The target was a ribosomal protein/NADH dehydrogenase domain-containing protein from Malassezia, and the sequence used may be just one domain of it.

Target sequence: MSSVLSKAFPAVVKEIRLHLSPTGTGSAGARKFLETNYKTIKQNNPNLPFLVREAEKTPARLIMRMERGAERDVDINALEPRAIEKKIAELLK

The binder was a 77-residue helical minibinder that started as: SLEELEKIAEEVSKLPPKEAAKRFVELVKEAKSFEERLVVYMYMRKLRKRVGKDEFMNLMKEAGLDERYIPVILEDQ

Predicted structure:
Amino acid sequence: MSSVLSKAFPAVVKEIRLHLSPTGTGSAGARKFLETNYKTIKQNNPNLPFLVREAEKTPARLIMRMERGAERDVDINALEPRAIEKKIAELLK
Amino acid sequence: SLEELEKIAEEVSKLPPKEAAKRFVELVKEAKSFEERLVVYMYMRKLRKRVGKDEFMNLMKEAGLDERYIPVILEDQ
């Protein structure tokens, strides 16, 4: 079973935004996910905007912008890194 | 660049502890993104390993780090 992160995302994905808190416990998994995977994601997707947005009280959330401005998003607050990876895979179907 | 920041943070981690703490807090404050702060945190953990948790906390507080960030820096794994 290959990780969704080991290959470039489908070309239909035009931008990824990740919202998180710099200190909130609900973002601990998102912070760990970035620490573990950020370099790999950028290496496999060098031209894909991957934007990290922080705010003190934001719940963790991941948003994919697709073709024609369509957006898909998922609540990742309090999720561990592996669960975040699974949510990304679900968004990509 | 993250590569340049990582090289700087590694060099800082080898400094005497009090000077390293001051430099790390400066790097955290100068970081342009959350990704850059994560890189600095990785090397701050090396200082924590050198001096132990109690001294690390004292050094960070003396260097002016907001105490709310100490648990975030020390998040294991």
């Amino acid at each position: 079973m290959s990780s969704v992160l080991s290959k470039a995302f489908p070309a239909v994905v035009k931008e990824i935004r990740l919202h998180l808190s710099p200190t909130g416990t609900g973002s601990a998994g998102a912070r760990k996910f970035l620490e573990t995977n950020y370099k790999t994601i950028k290496q496999n997707n060098p031209n894909l905007p991957f934007l990290v947005r922080e705010a003190e009280k934001t719940p963790a959330r991941l948003i994919m912008r697709m073709e024609r401005g369509a957006e898909r998003d998922v609540d990742i607050n309090a999720l561990e890194p592996r669960a975040i990876e699974k949510k990304i895979a679900e968004l990509l179907k | 660049s993250l590569e340049e920041l990582e090289k700087i943070a590694e060099e800082v981690s080898k400094l005497p502890p009090k000077e390293a703490a001051k430099r790390f807090v400066e790097l955290v404050k100068e970081a342009k993104s959350f990704e850059e702060r994560l890189v600095v945190y990785m090397y701050m953990r090396k200082l924590r390993k050198r001096v132990g948790k109690d001294e690390f906390m004292n050094l960070m507080k003396e260097a002016g780090l907001d105490e709310r960030y100490i648990p975030v820096i020390l998040e294991d794994q």

The site on the target spanned a helical face (Ala28, Arg31, Lys32, Leu34, Glu35, Tyr38, Lys39), strands (Leu20, Phe50, Leu51, Val52, Glu54) and loops (Pro22, Thr23, Glu56). The binder approached it mainly with helices 3 and 5, joined by helix 1 and the C-terminal tail.

Each trial made substitutions in the best design so far, called the baseline, and was compared with it. All structures and changes in binding were computed, and none was checked by experiment.

## Trial 1: Leu38Met

Leu38Met, in binder helix 3, was predicted to improve binding. The leucine had packed against target Leu34 and Glu35; methionine kept both and also reached target Tyr38. Its longer, unbranched side chain probably followed this helical surface better, and thioethers sit well beside aromatic rings. Met38 entered the baseline.

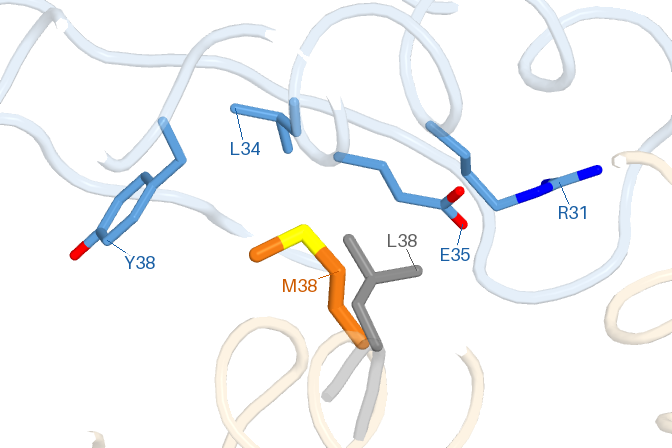
Leu38Met, with the old side chain in gray, the new one in orange, and target Arg31, Leu34, Glu35 and Tyr38 in blue. Only one of the repeated predictions is pictured each time, with dashes for its possible hydrogen bonds; some don't hold up in repeat predictions, and the text doesn't count them.

## Trial 2: Tyr69Leu

Tyr69Leu, in helix 5, was predicted to be neutral. The tyrosine ring had rested on target Thr23, which leucine only grazed. This loop contact therefore seemed to contribute little. The baseline kept Tyr69.

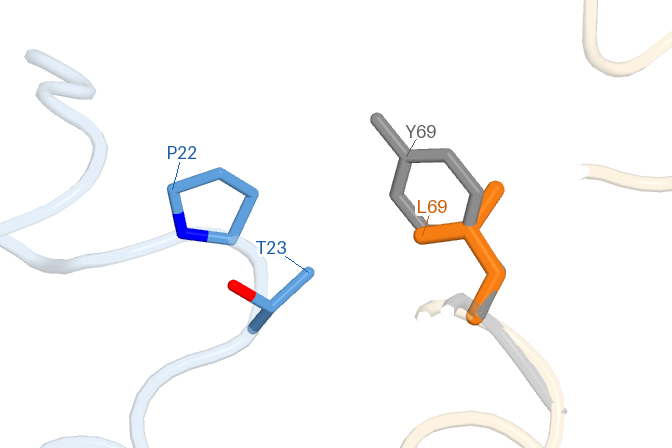
Tyr69Leu beside target Pro22 and Thr23.

## Trial 3: Ser33Asp

Ser33Asp, in the loop before helix 3, was predicted to weaken binding. Serine had brushed target Glu54, whereas aspartate made no lasting contact. Next door, binder Phe34 lost target Leu20, and binder Glu35 lost target Val52. Repulsion between the new carboxylate and target Glu54 may have loosened this end of the helix. Ser33 stayed.

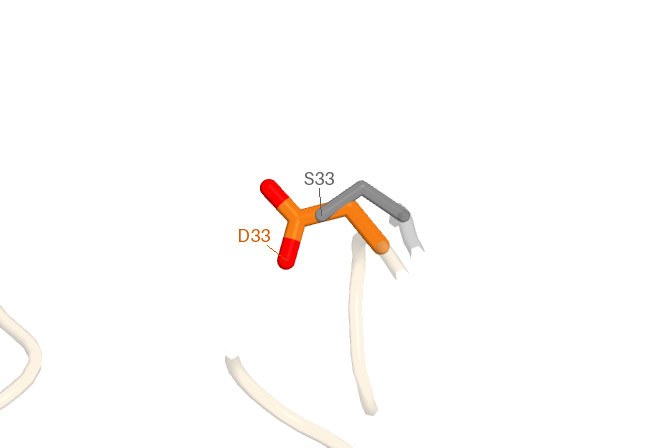
Ser33Asp, with no target residue near enough to be drawn.

## Trial 4: Met38Leu and Asn58Lys

With Met38Leu and Asn58Lys, predicted affinity decreased sharply. The restored leucine touched only target Leu34, giving up target Glu35 and Tyr38, and binder Glu75 came away from target Ala28. Position 58, in helix 4, had no stable contact as either residue. The poorer packing agreed with trial 1, though an indirect effect of the lysine could not be excluded. Neither was kept.

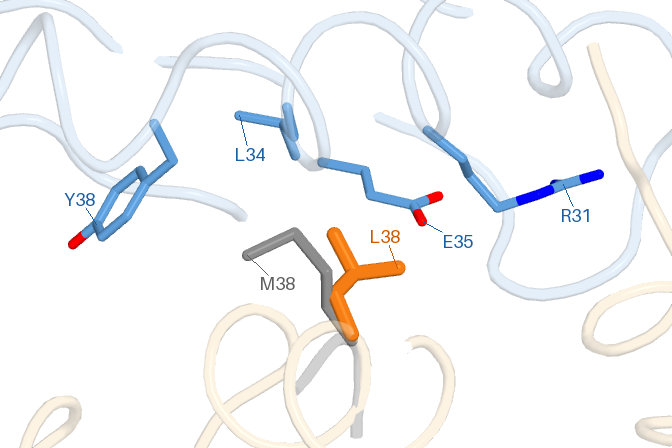
Met38Leu near target Arg31, Leu34, Glu35 and Tyr38.

## Trial 5: Glu35Gly

Glu35Gly, in helix 3, was predicted to diminish binding. The binder's glutamate had lain against target Tyr38 and Val52, and glycine held neither. A charged residue can pack through its methylene groups, so removing it probably left a gap; glycine also tends to destabilize helices. The glutamate was retained.

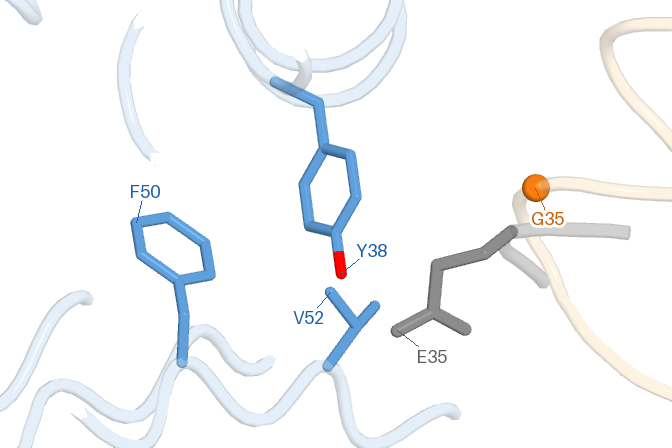
Glu35Gly near target Tyr38, Phe50 and Val52.

## Trial 6: Phe34Tyr and Ile73Val

Together, Phe34Tyr and Ile73Val were predicted to boost binding greatly. In helix 3, tyrosine packed against the same target residues as phenylalanine: Leu20, Arg31, Leu34, Val52 and Glu54. Position 73, in helix 5, made no steady contact before or after.

The differences lay elsewhere. Binder Glu35 gained a hydrogen bond to the backbone of target Val52, binder Leu2 settled on target Tyr38, and binder Gln77 on target Lys32, while binder Glu75 left target Ala28. A hydroxyl may suit a greasy patch with charged edges, or the smaller valine may have adjusted the binder's own packing. The two effects could not be separated, and both substitutions joined the baseline.

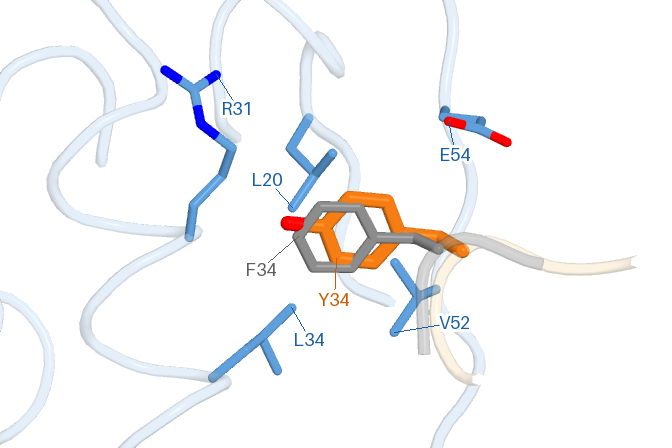
Phe34Tyr among target Leu20, Arg31, Leu34, Val52 and Glu54.

## Trial 7: Tyr34Leu

Tyr34Leu was predicted to be strongly deleterious. Leucine still met target Leu20, Val52 and Glu54, but no longer the helical residues Arg31 and Leu34. Binder Leu2 lost target Tyr38, the salt bridge from binder Glu6 to target Lys39 broke, and binder Glu35 lost its backbone hydrogen bond, with only the Glu75 contact to target Ala28 regained. An aromatic ring was apparently needed to span strand and helix. Tyr34 stayed.

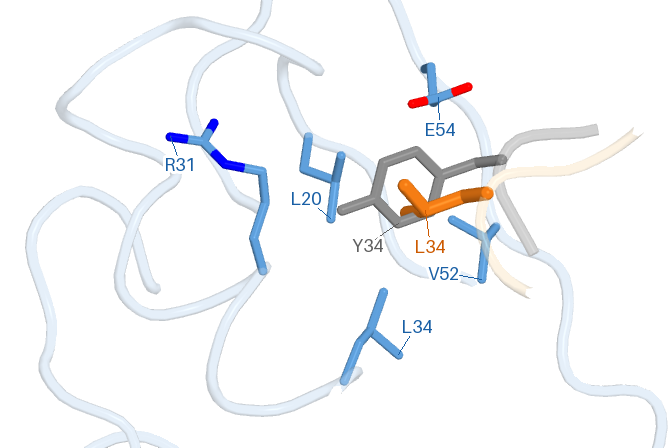
Tyr34Leu among target Leu20, Arg31, Leu34, Val52 and Glu54.

## Trial 8: Glu75Arg

Glu75Arg, in the tail, was predicted to impair binding severely. The glutamate had formed a salt bridge with target Arg31, and the variant could not be placed reliably on the target. Turning an attractive pair into two facing positive charges was the likely cause. The baseline kept Glu75.

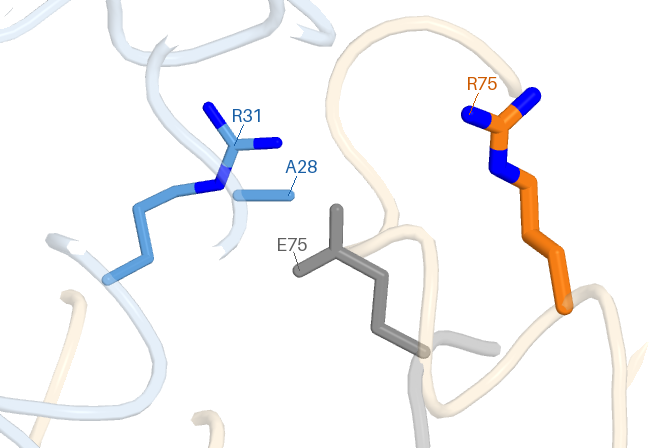
Glu75Arg, overlaid on the baseline's pose, near target Ala28 and Arg31.

## Trial 9: Glu35Gln and Glu75Asp

Predicted affinity fell steeply with Glu35Gln and Glu75Asp. Glutamine still packed on target Val52 but lost target Tyr38, and its hydrogen bond went to the backbone of target Phe50 instead of Val52. Aspartate made no salt bridge to target Arg31 and merely skimmed Ala28. Binder Gln77 also lost target Glu35. Both substitutions looked conservative, yet one removed a charge and the other shortened a reach, and either could have been costly. Both were dropped.

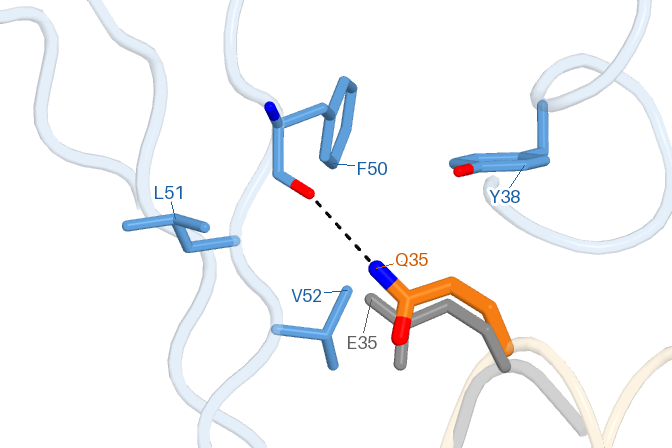
Glu35Gln near target Tyr38, Phe50, Leu51 and Val52.

## Trial 10: Arg68Gln

Arg68Gln, in helix 5, left predicted affinity essentially unchanged. The salt bridge to target Glu56 gave way to packing against target Thr23, and binder Glu35 lost its hydrogen bond to the backbone of target Val52. Either the new contact compensated, or neither lost interaction was worth much alone, as is common for exposed salt bridges. Arg68 remained.

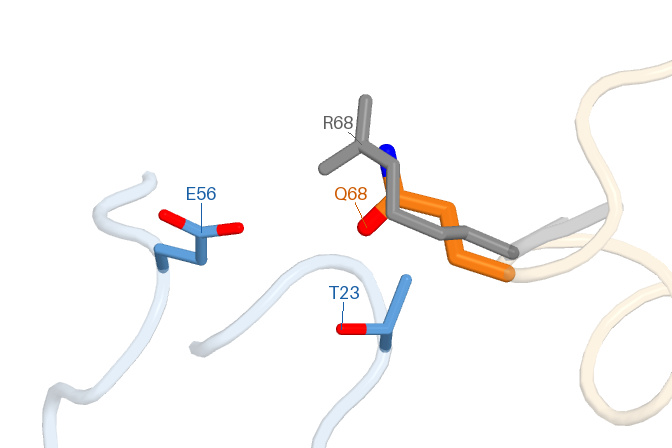
Arg68Gln near target Thr23 and Glu56.

## Trial 11: Glu35Asp

Glu35Asp was predicted to weaken binding greatly. Aspartate made only glancing contact with target Tyr38 and Val52 and lacked the backbone hydrogen bond. The binder shifted on the target, and its Leu2 lost target Tyr38. Since the charge was preserved, the result suggested that this position needed glutamate's length. The baseline was unchanged.

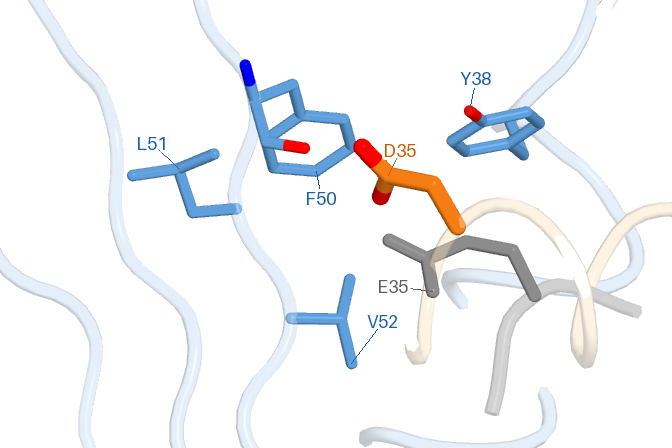
Glu35Asp near target Tyr38, Phe50, Leu51 and Val52.

## Trial 12: Arg37Gly and Tyr69Phe

The pair Arg37Gly and Tyr69Phe was predicted to be highly deleterious, and no dependable binding arrangement emerged. Binder Arg37 had paired with target Glu54, and binder Tyr69 had rested on target Thr23. Because position 69 had earlier tolerated leucine, suspicion fell on the glycine, which removed a salt bridge and may have destabilized helix 3, but it was not tested alone. Neither was adopted.

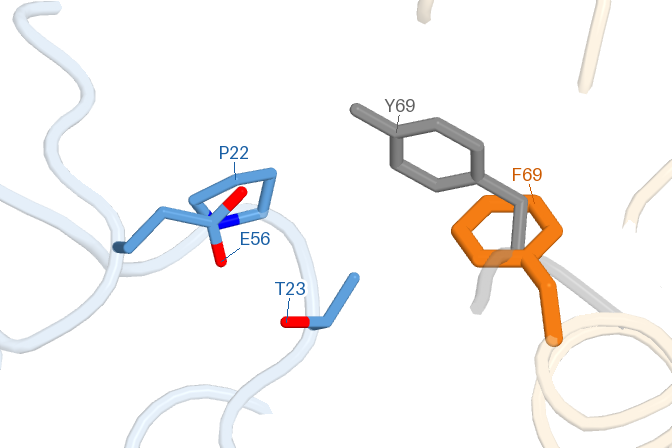
Tyr69Phe, overlaid on the baseline's pose, near target Pro22, Thr23 and Glu56.

## Trial 13: Glu6Lys and Val72Tyr

Glu6Lys with Val72Tyr was predicted to diminish binding drastically, leaving the binder's placement uncertain. In helix 1, Glu6 had formed a salt bridge with target Lys39, which lysine would be expected to repel. In helix 5, Val72 had fitted against target Thr23 and Arg31, where tyrosine may have been too bulky. Either could have accounted for the loss, and both were discarded.

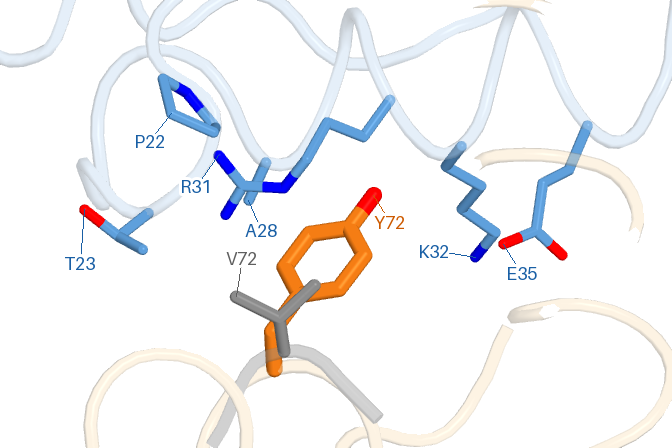
Val72Tyr, overlaid on the baseline's pose, near target Thr23, Ala28, Arg31 and Lys32.

## Trial 14: Arg68Phe and Asp76Gln

Arg68Phe and Asp76Gln were predicted to impair binding heavily, and the complex could not be modelled with confidence. Binder Arg68 had paired with target Glu56, while binder Asp76 had only brushed target Lys32. Trial 10 had shown that the salt bridge could be spared, so the old contacts explained little. A ring may have fitted this polar loop badly, or the tail's negative charge may have mattered. The baseline stood.

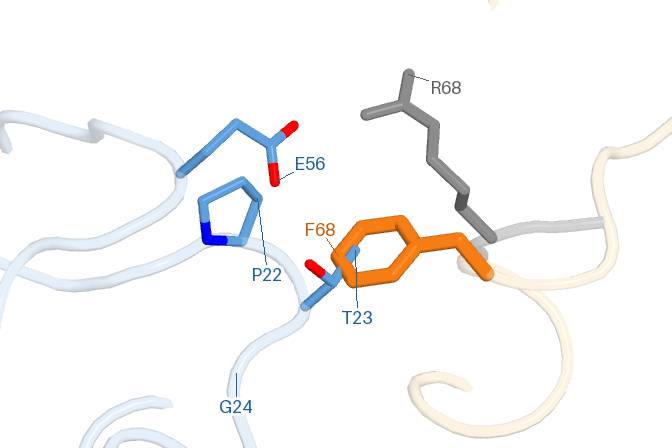
Arg68Phe, overlaid on the baseline's pose, near target Pro22, Thr23, Gly24 and Glu56.

## Trial 15: Glu35Lys and Asp76Glu

With Glu35Lys and Asp76Glu came a large decrease in predicted affinity. Lysine kept the packing on target Tyr38 and Val52, but hydrogen-bonded to the backbone of target Phe50 instead of Val52. Position 76 stayed in marginal contact with target Lys32. The charge reversal was the likelier cause, hinting that length alone was insufficient at position 35, although the pairing left this unproven. Neither was carried forward.

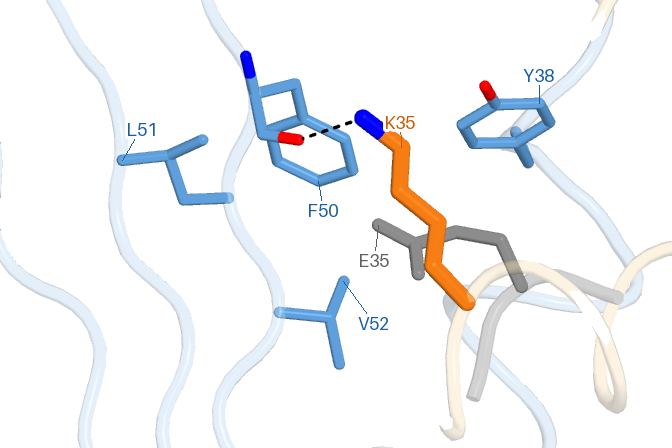
Glu35Lys near target Tyr38, Phe50, Leu51 and Val52.

## Trial 16: Glu35Trp and Met38Tyr

Glu35Trp plus Met38Tyr was predicted to weaken binding substantially. Tryptophan packed against target Leu34, Tyr38 and Val52 without the backbone hydrogen bond. The new tyrosine touched only target Glu35, giving up methionine's contacts with target Leu34 and Tyr38. Binder Leu2 lost target Tyr38, and binder Tyr34 lost target Arg31. Two large rings a helical turn apart probably crowded the interface, and both were rejected.

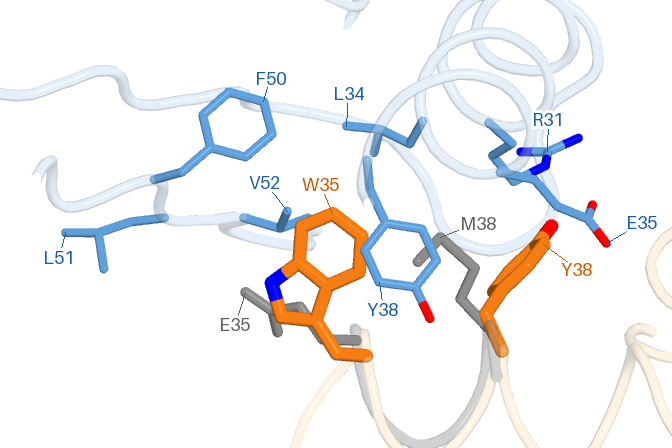
Glu35Trp and Met38Tyr near target Arg31, Leu34, Glu35, Tyr38 and Val52.

## Trial 17: Tyr34Asn and Arg37His

Tyr34Asn and Arg37His were predicted to be very deleterious, with no trustworthy pose for the binder. Asparagine was probably too small and polar to cover the ring's patch around target Leu20, Leu34 and Val52. Histidine, shorter than arginine and mostly uncharged, was unlikely to sustain the salt bridge to target Glu54. Their shares of the loss were unknown, and the baseline was retained.

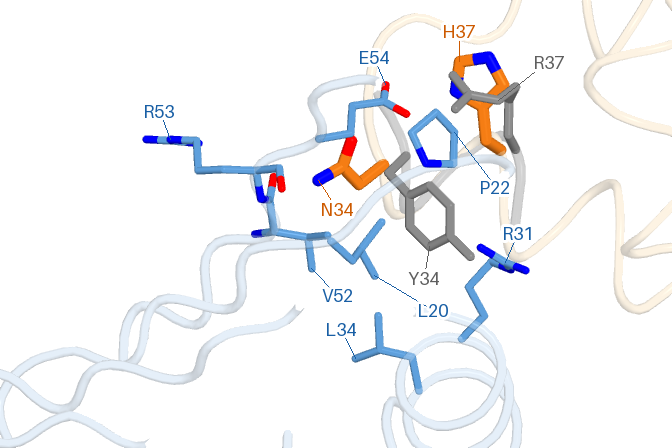
Tyr34Asn and Arg37His, overlaid on the baseline's pose, near target Leu20, Arg31, Leu34, Val52 and Glu54.

## Trial 18: Met42Asn

Met42Asn, in helix 3, was predicted to diminish binding greatly, and gave no reliable complex. Methionine had packed only against target Glu35, a modest contact for so large an effect. Asparagine is short, polar and a poor helix former, so it may also have disturbed the binder's own structure. Met42 stayed.

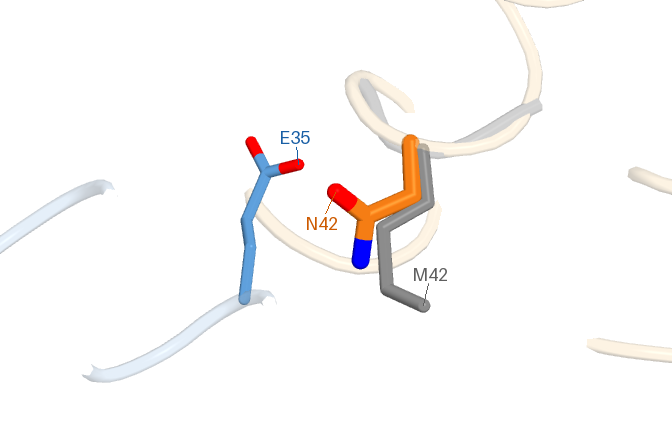
Met42Asn, overlaid on the baseline's pose, beside target Glu35.

## Trial 19: Glu35Gln and Tyr69Lys

Predicted affinity dropped markedly with Glu35Gln and Tyr69Lys, and the binder's position was left unresolved. Binder Glu35 had engaged target Tyr38 and Val52, and binder Tyr69 target Thr23. Glutamine at position 35 had now appeared in two unfavorable pairs, suggesting a role for the carboxylate, but lysine at position 69 could also have been disruptive. Neither was kept.

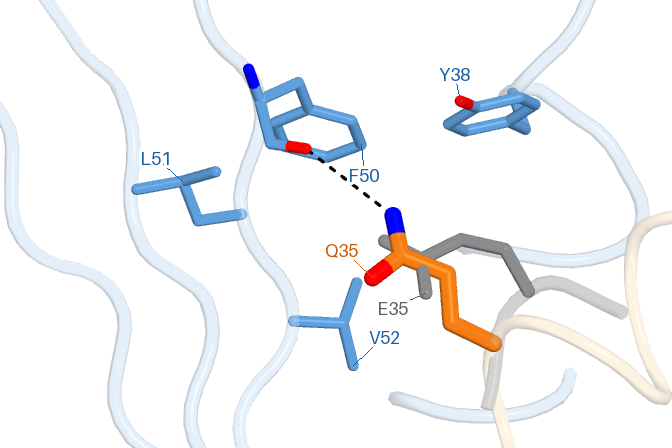
Glu35Gln near target Tyr38, Phe50, Leu51 and Val52.

## The resulting design

The best design came from trial 6 and carried Phe34Tyr, Leu38Met and Ile73Val. It was predicted to bind far better than the starting design, with a confidently modelled interface.

Final sequence: SLEELEKIAEEVSKLPPKEAAKRFVELVKEAKSYEERMVVYMYMRKLRKRVGKDEFMNLMKEAGLDERYIPVVLEDQ

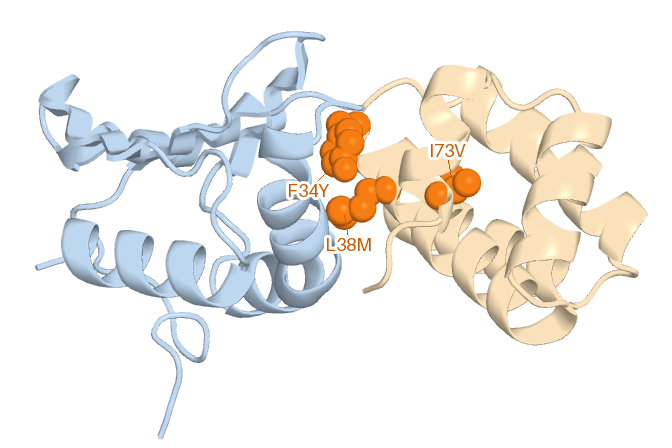
The whole final complex, with the target in pale blue, the binder in pale orange and the side chains that differ from the start as orange spheres.

## What the target wanted from a binder

The predictions favored an interface centered on binder helix 3. Position 34 called for an aromatic ring spanning target Leu20, Arg31, Leu34, Val52 and Glu54; the best design had tyrosine there, alongside Val73. Position 35 did best with glutamate, long enough to lie on target Tyr38 and reach the backbone of Val52. Methionine was preferred at position 38, against target Leu34, Glu35 and Tyr38, and at position 42, against target Glu35.

Around this center, the predictions favored complementary charges, most clearly binder Glu75 opposite target Arg31. The best design also paired binder Arg37 with target Glu54, binder Glu6 with target Lys39, and binder Arg45 with target Glu35, though none of these was tested alone. Positions 68 and 69 were more forgiving, accepting glutamine and leucine respectively.

The predictions argued against shorter side chains at binder positions 34, 35 and 42, an acid at position 33, and a positive charge at position 75. With less certainty, because the substitutions came in pairs, they also discouraged removing the charge at position 35 or 37 and placing bulky rings at positions 35, 38, 68 or 72.